# Nanobody variants against a bacterial MmcQ/YjbR family DNA-binding protein

Target, the MmcQ/YjbR family protein: MTPTVFRKLALSMPGAVEGAHGGHADFRAGTGGKVFASLGYPDDAWAVVKLAPEQQEMLVASAPDVFVPVKGTWGLRGNTQLRLATADTTTAKSALTMAWQGVTAKKEVPTPRKRGEGGARRA

Starting nanobody, numbered sequentially: EVQLLESGGGEVQPGGSLRLSCAASGFTFSDNLMSWYRQAPGKQREWVSTIFIRGLTRYAESVKGRFTISRDNAKNTLYLQMSSLRAEDTAVYYCATFGQPRDFSPPGGGAYWGQGTLVTVKP

All structures and binding effects here are computed estimates and would need confirming by experiment.

## The CDR loops and the edge of the interface

The starting nanobody is the first reference. In F52T+P107K+G108E, the old F52 in CDR2 rests on target T91, while in CDR3 P107 grazes target R113 and G108 has no stable partner. The predicted call: far worse. The variant cannot be placed reliably on the target. Losing the aromatic ring may matter, but the three swaps cannot be separated.

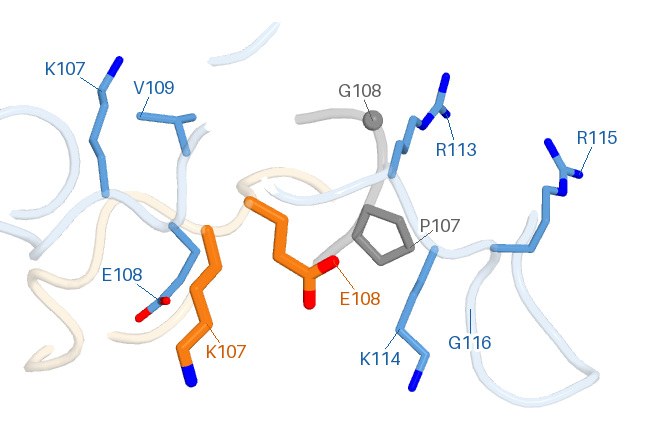
P107K+G108E overlaid on the reference pose near target R113 and K114, with old side chains gray, new ones orange and target residues blue. The close-ups each come from a single predicted structure, whose polar contacts are dashed; the text goes by what most predictions agree on, which may be fewer bonds.

G108P changes only that CDR3 glycine, which makes no lasting target contact. It is worth a look because it is predicted to impair binding. No dependable pose emerges, so contacts offer no explanation, though the loop may need glycine's flexibility.

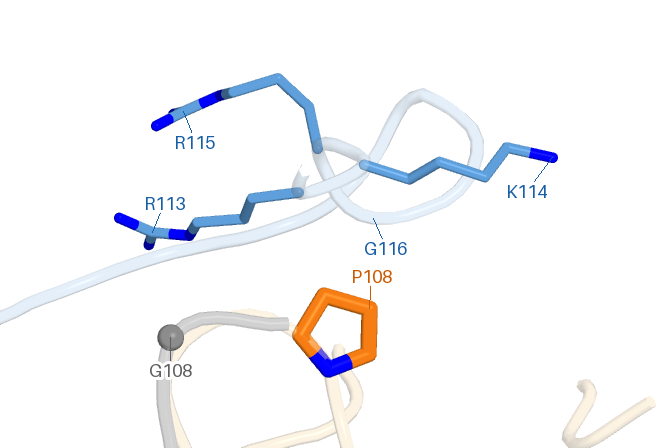
G108P overlaid on the reference pose near target R113 to G116.

L33F replaces a CDR1 leucine that lies against target M58 and M98. The modelled binder is likely much looser than the reference. Its placement is uncertain, perhaps because a rigid ring is too bulky for the space beside the methionines.

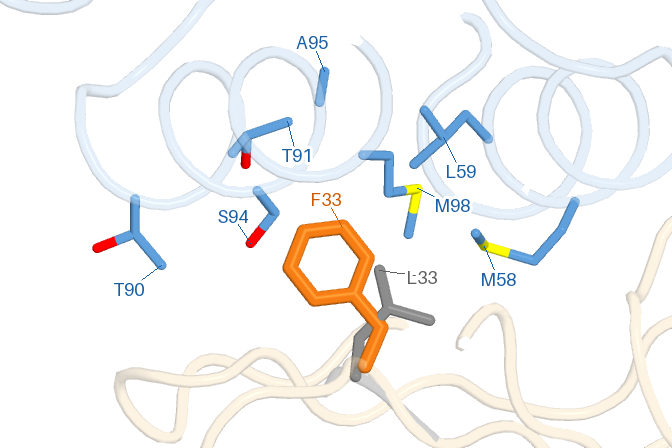
L33F overlaid on the reference pose among target M58, S94 and M98.

## Along the target helix from T90 to Q101

R54D replaces a CDR2 arginine that leans on target T90. Engineered into the reference, the swap tightens predicted binding. The aspartate still meets T90, and the pose shifts: binder I53 gains packing and a backbone hydrogen bond with target S94, and binder L56 reaches target T90. Removing the long, positive side chain may let CDR2 settle against the helix. This variant becomes the reference.

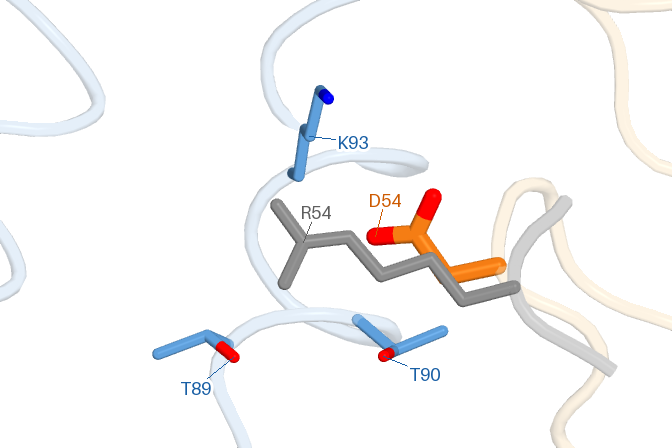
R54D beside target T89, T90 and K93.

L33I+Q100G+P101G alters the leucine on target M58 and M98, along with two CDR3 residues. Binder Q100 makes a backbone hydrogen bond to target Q101, which binder P101 only brushes. Applied to the reference, the set is computed to favor binding. In a shifted pose, I33 sits on target M58 and S94, G100 skims the helix, and G101 takes over the backbone bond. Binder I53 moves from target S94 to T90. A more pliable CDR3 may follow the helix better, although no single swap can take the credit. All three carry forward into the reference.

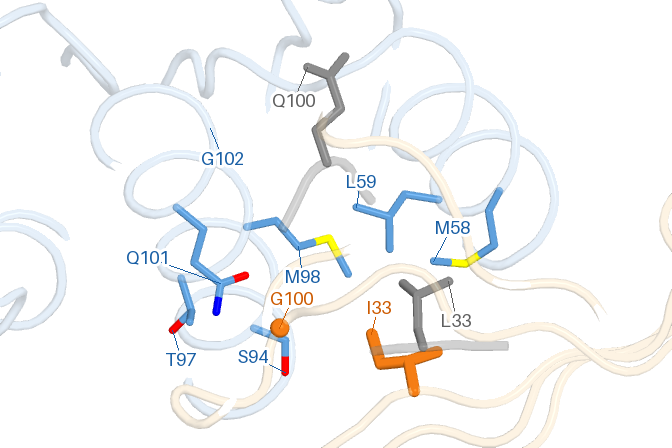
L33I+Q100G with target M58, S94, M98 and Q101.

In S35E+R102Y+S105A, the old S35 lightly touches target M58, R102 lies near the like-charged target K93, and S105 rests on target Q101. The predicted call: far worse. The nanobody adopts a different pose, with E35 on target H21 and bonded to the G22 backbone, Y102 on target K50, and A105 on target K34. A charge beside the hydrophobic M58 could disrupt the original site, but the other swaps may contribute.

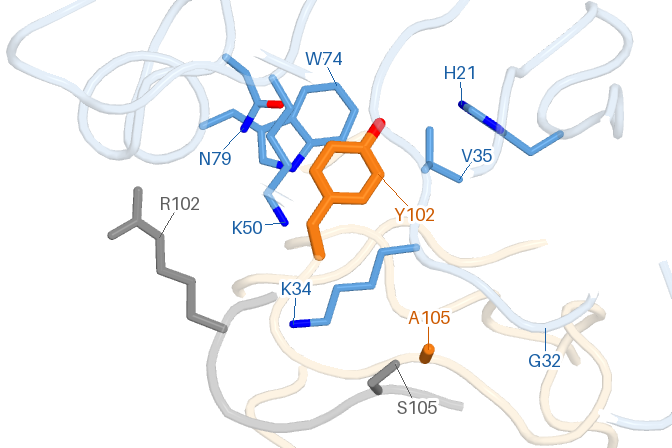
R102Y+S105A near target K34 and K50, with the old binder overlaid on the new pose.

G100E replaces the glycine that skims target S94, T97, M98 and Q101. It merits attention because it severely impairs modelled binding. No reliable pose is found. The loop probably runs too close to the helix here to accommodate a long, charged side chain.

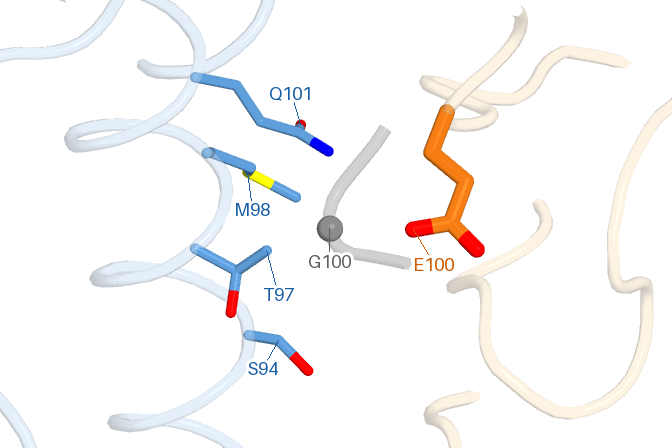
G100E overlaid on the reference pose beside target S94, T97, M98 and Q101.

G101L changes the neighboring glycine, whose backbone bonds to target Q101. The prediction is a much looser binder than the reference. The pose shifts, the bond disappears, and the leucine merely grazes target A105. New packing on target M58, L59 and M98 elsewhere apparently fails to compensate, suggesting that bulk here pushes CDR3 off a useful anchor.

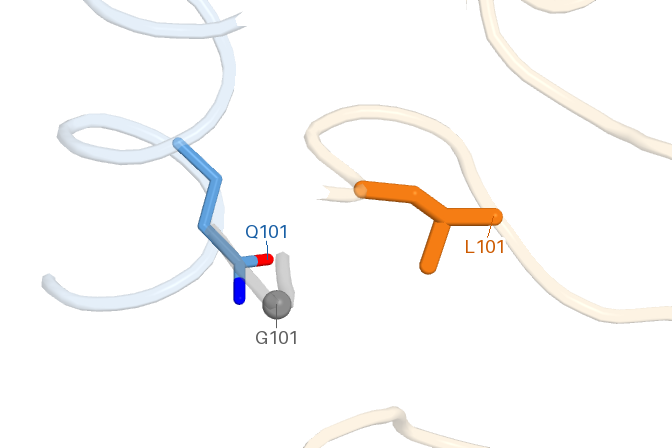
G101L near target Q101, with the old binder overlaid on the new pose.

## Around target M58, S62 and T90

F98M replaces a CDR3 phenylalanine that covers target E54, Q55 and M58 and makes a backbone hydrogen bond to Q55. Built into the reference, it is expected to loosen binding. The methionine keeps those contacts, while binder G109 loses a backbone bond to target Q55 and binder R102 gains one to target Q101. A flat ring plausibly fits this surface better than a flexible chain.

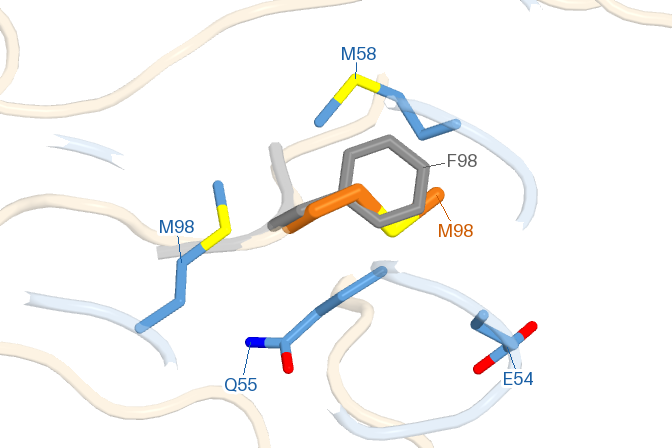
Binder F98M against target E54, Q55, M58 and M98.

D54G removes the aspartate that touches target T90 and now lies near the similarly negative target D88. The swap is roughly binding-neutral in the prediction, so the reference keeps D54. Glycine hardly reaches T90, and binder R102 gains hydrogen bonds to target S12 and Q101. The benefit of R54D therefore probably comes more from losing arginine than from adding an acid.

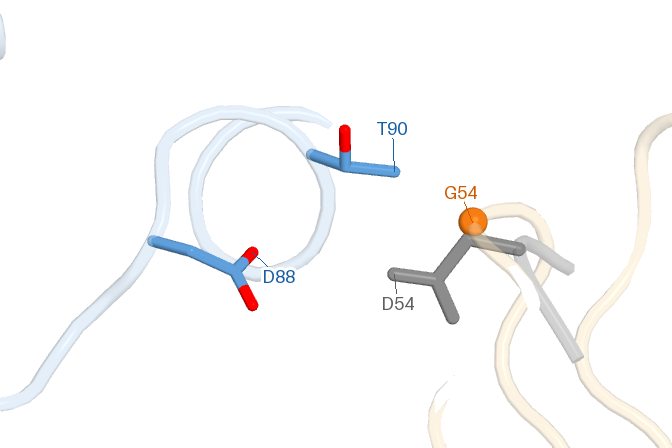
D54G beside target D88 and T90.

F98S puts a small polar residue in place of the ring on target E54, Q55 and M58. The computed call: worse. Serine retains the packing and backbone bond with Q55 but loses E54 and M58. Together with F98M, this suggests that the ring supplies something the backbone bond alone cannot.

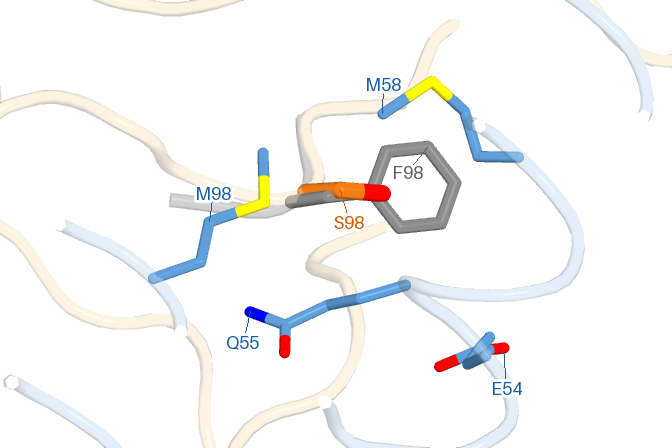
F98S against target E54, Q55 and M58.

I53L+F98L+G101P changes the isoleucine on target T90, the same aromatic ring, and the glycine bonded to target Q101. The set is notable for a large predicted loss of binding. The model gives no trustworthy pose. Ring loss is a likely contributor, and proline restricts the backbone and removes its amide hydrogen, but the individual effects are unresolved.

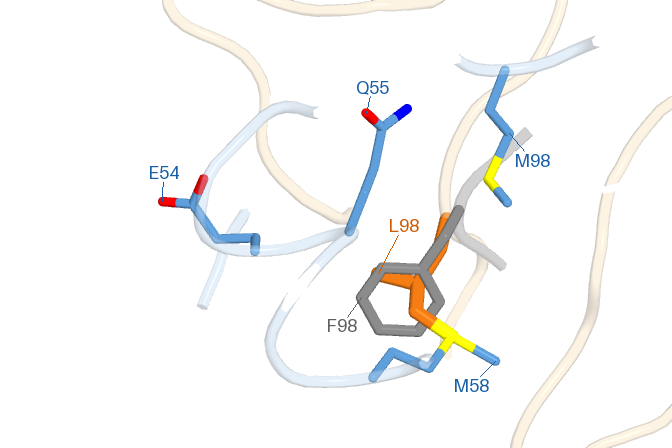
F98L overlaid on the reference pose near target E54, Q55 and M58.

S35I enlarges the CDR1 serine that just reaches target M58. The modelled binder is likely looser than the reference. Isoleucine does pack against M58, but binder I33 loses its own contact there, and framework W47 loses its hydrogen bond to target S62. The added bulk seems to displace its neighbors.

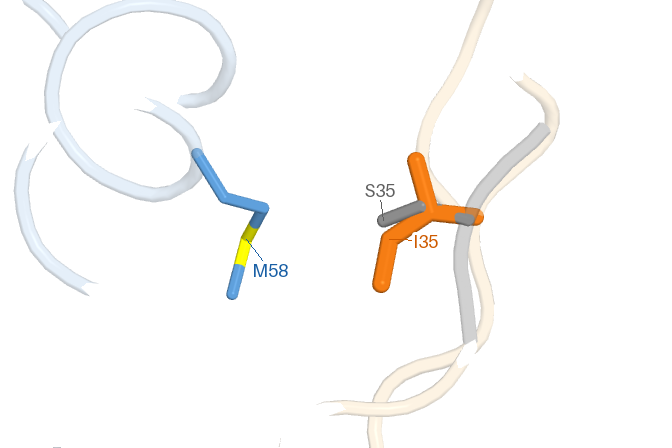
S35I beside target M58.

F52Q replaces the CDR2 ring now lying on target S62 and T91. Introduced into the reference, it greatly loosens predicted binding. Glutamine only brushes target T90, T91 and S94. Binder W47 and T50 both lose their hydrogen bonds to target S62, although new ones form to target T90 and Q101. The ring probably holds the surrounding residues in position to bond.

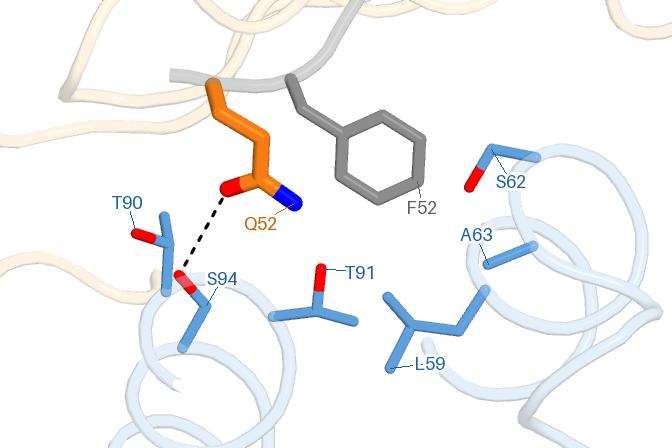
F52Q among target S62, T90, T91 and S94.

## CDR3 near target Q101 and the CDR2 flank

G101S adds a small side chain to the glycine whose backbone bonds to target Q101. Applied to the reference, it is predicted to favor binding. Serine keeps the bond, binder G100 adds its own to the same residue, and binder A111 packs against target E54. Binder R102 moves away from target K93, while binder G109 loses its bond to target Q55. Serine may steady the loop without leucine's bulk. This variant becomes the reference.

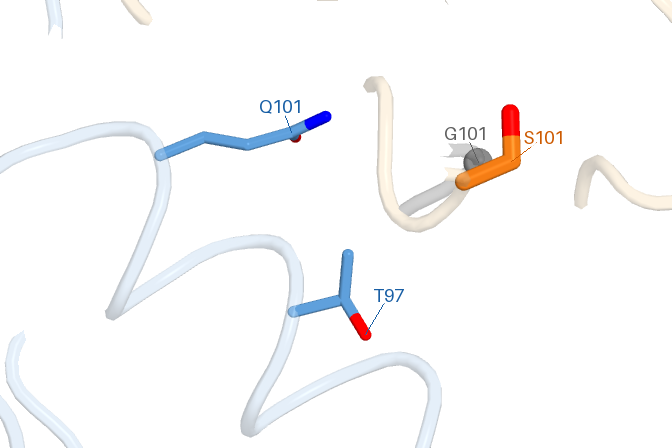
G101S beside target T97 and Q101.

In R102V+S105Q+G109L, the old R102 bonds to the target S12 backbone and lies on target P14, S105 rests on target Q101, and G109 grazes target A52. The predicted call: far worse. The pose shifts, all three new residues make only glancing contacts, and binder S101 loses its bond to target Q101. Together the swaps appear to unseat CDR3.

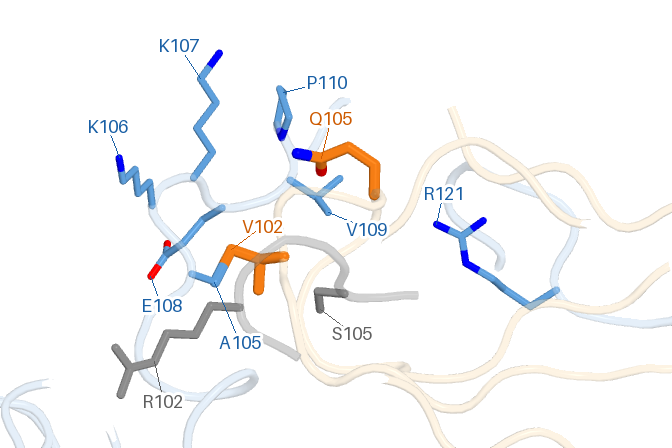
R102V+S105Q near target A105 to P110, with the old binder overlaid on the new pose.

F52W+I53T+R102E changes the ring on target S62 and T91, the isoleucine on target T90, and the arginine at target S12 and P14. It is worth noting because it impairs computed binding. In a shifted pose, tryptophan meets S62 and T90, threonine scarcely touches T90, and glutamate only skims target T97 and Q101. Weaker CDR2 packing or the lost arginine contacts could be responsible.

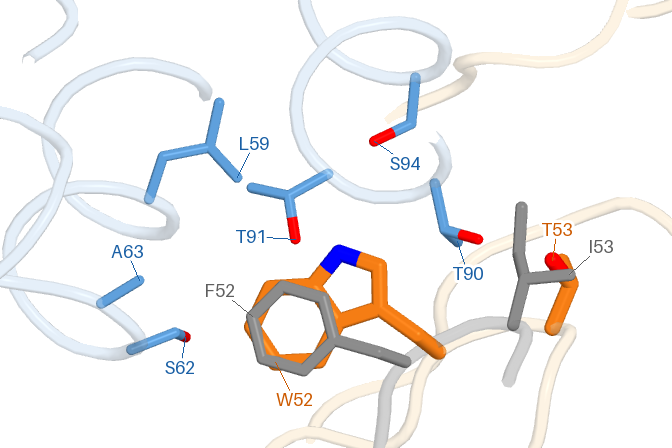
F52W+I53T among target S62, T90 and T91.

## The whole interface

The best design carries L33I+R54D+Q100G+P101S relative to the start. It is predicted to bind far better than the starting nanobody, and its interface is modelled with confidence.

Final sequence: EVQLLESGGGEVQPGGSLRLSCAASGFTFSDNIMSWYRQAPGKQREWVSTIFIDGLTRYAESVKGRFTISRDNAKNTLYLQMSSLRAEDTAVYYCATFGGSRDFSPPGGGAYWGQGTLVTVKP

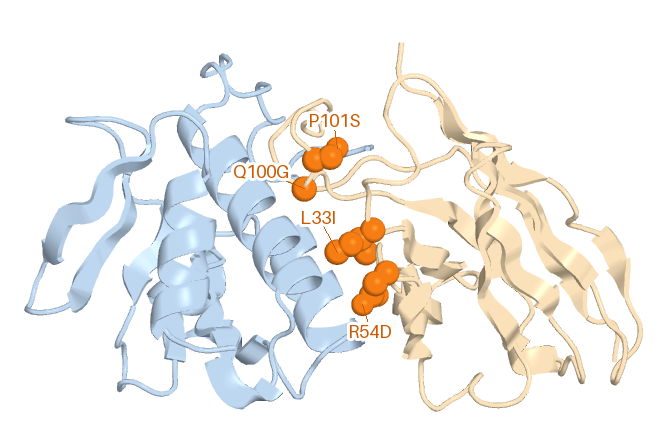
The final complex, with the target pale blue, the binder pale orange and side chains that differ from the start as orange spheres.

The predictions favor phenylalanine at two binder positions: F98 over target E54, Q55 and M58, and F52 against target S62 and T91. Around them, aliphatic I33 and I53 cover target M58 and T90, while binder W47, T50 and R58 hydrogen-bond to target S62. In CDR3 they favor small residues, G100 and S101, which join F104 in making backbone bonds to target Q101. Binder R102 and S105 add contacts, though neither is tested alone. At binder position 54, aspartate and glycine both appear preferable to arginine.

The predictions disfavor extra bulk at binder positions 33 and 35, glutamate at 100, leucine at 101, proline at 108, and the loss of either phenylalanine. Overall they favor a close fit against the target's helices, where an added contact can cost more than it brings if it displaces its neighbors.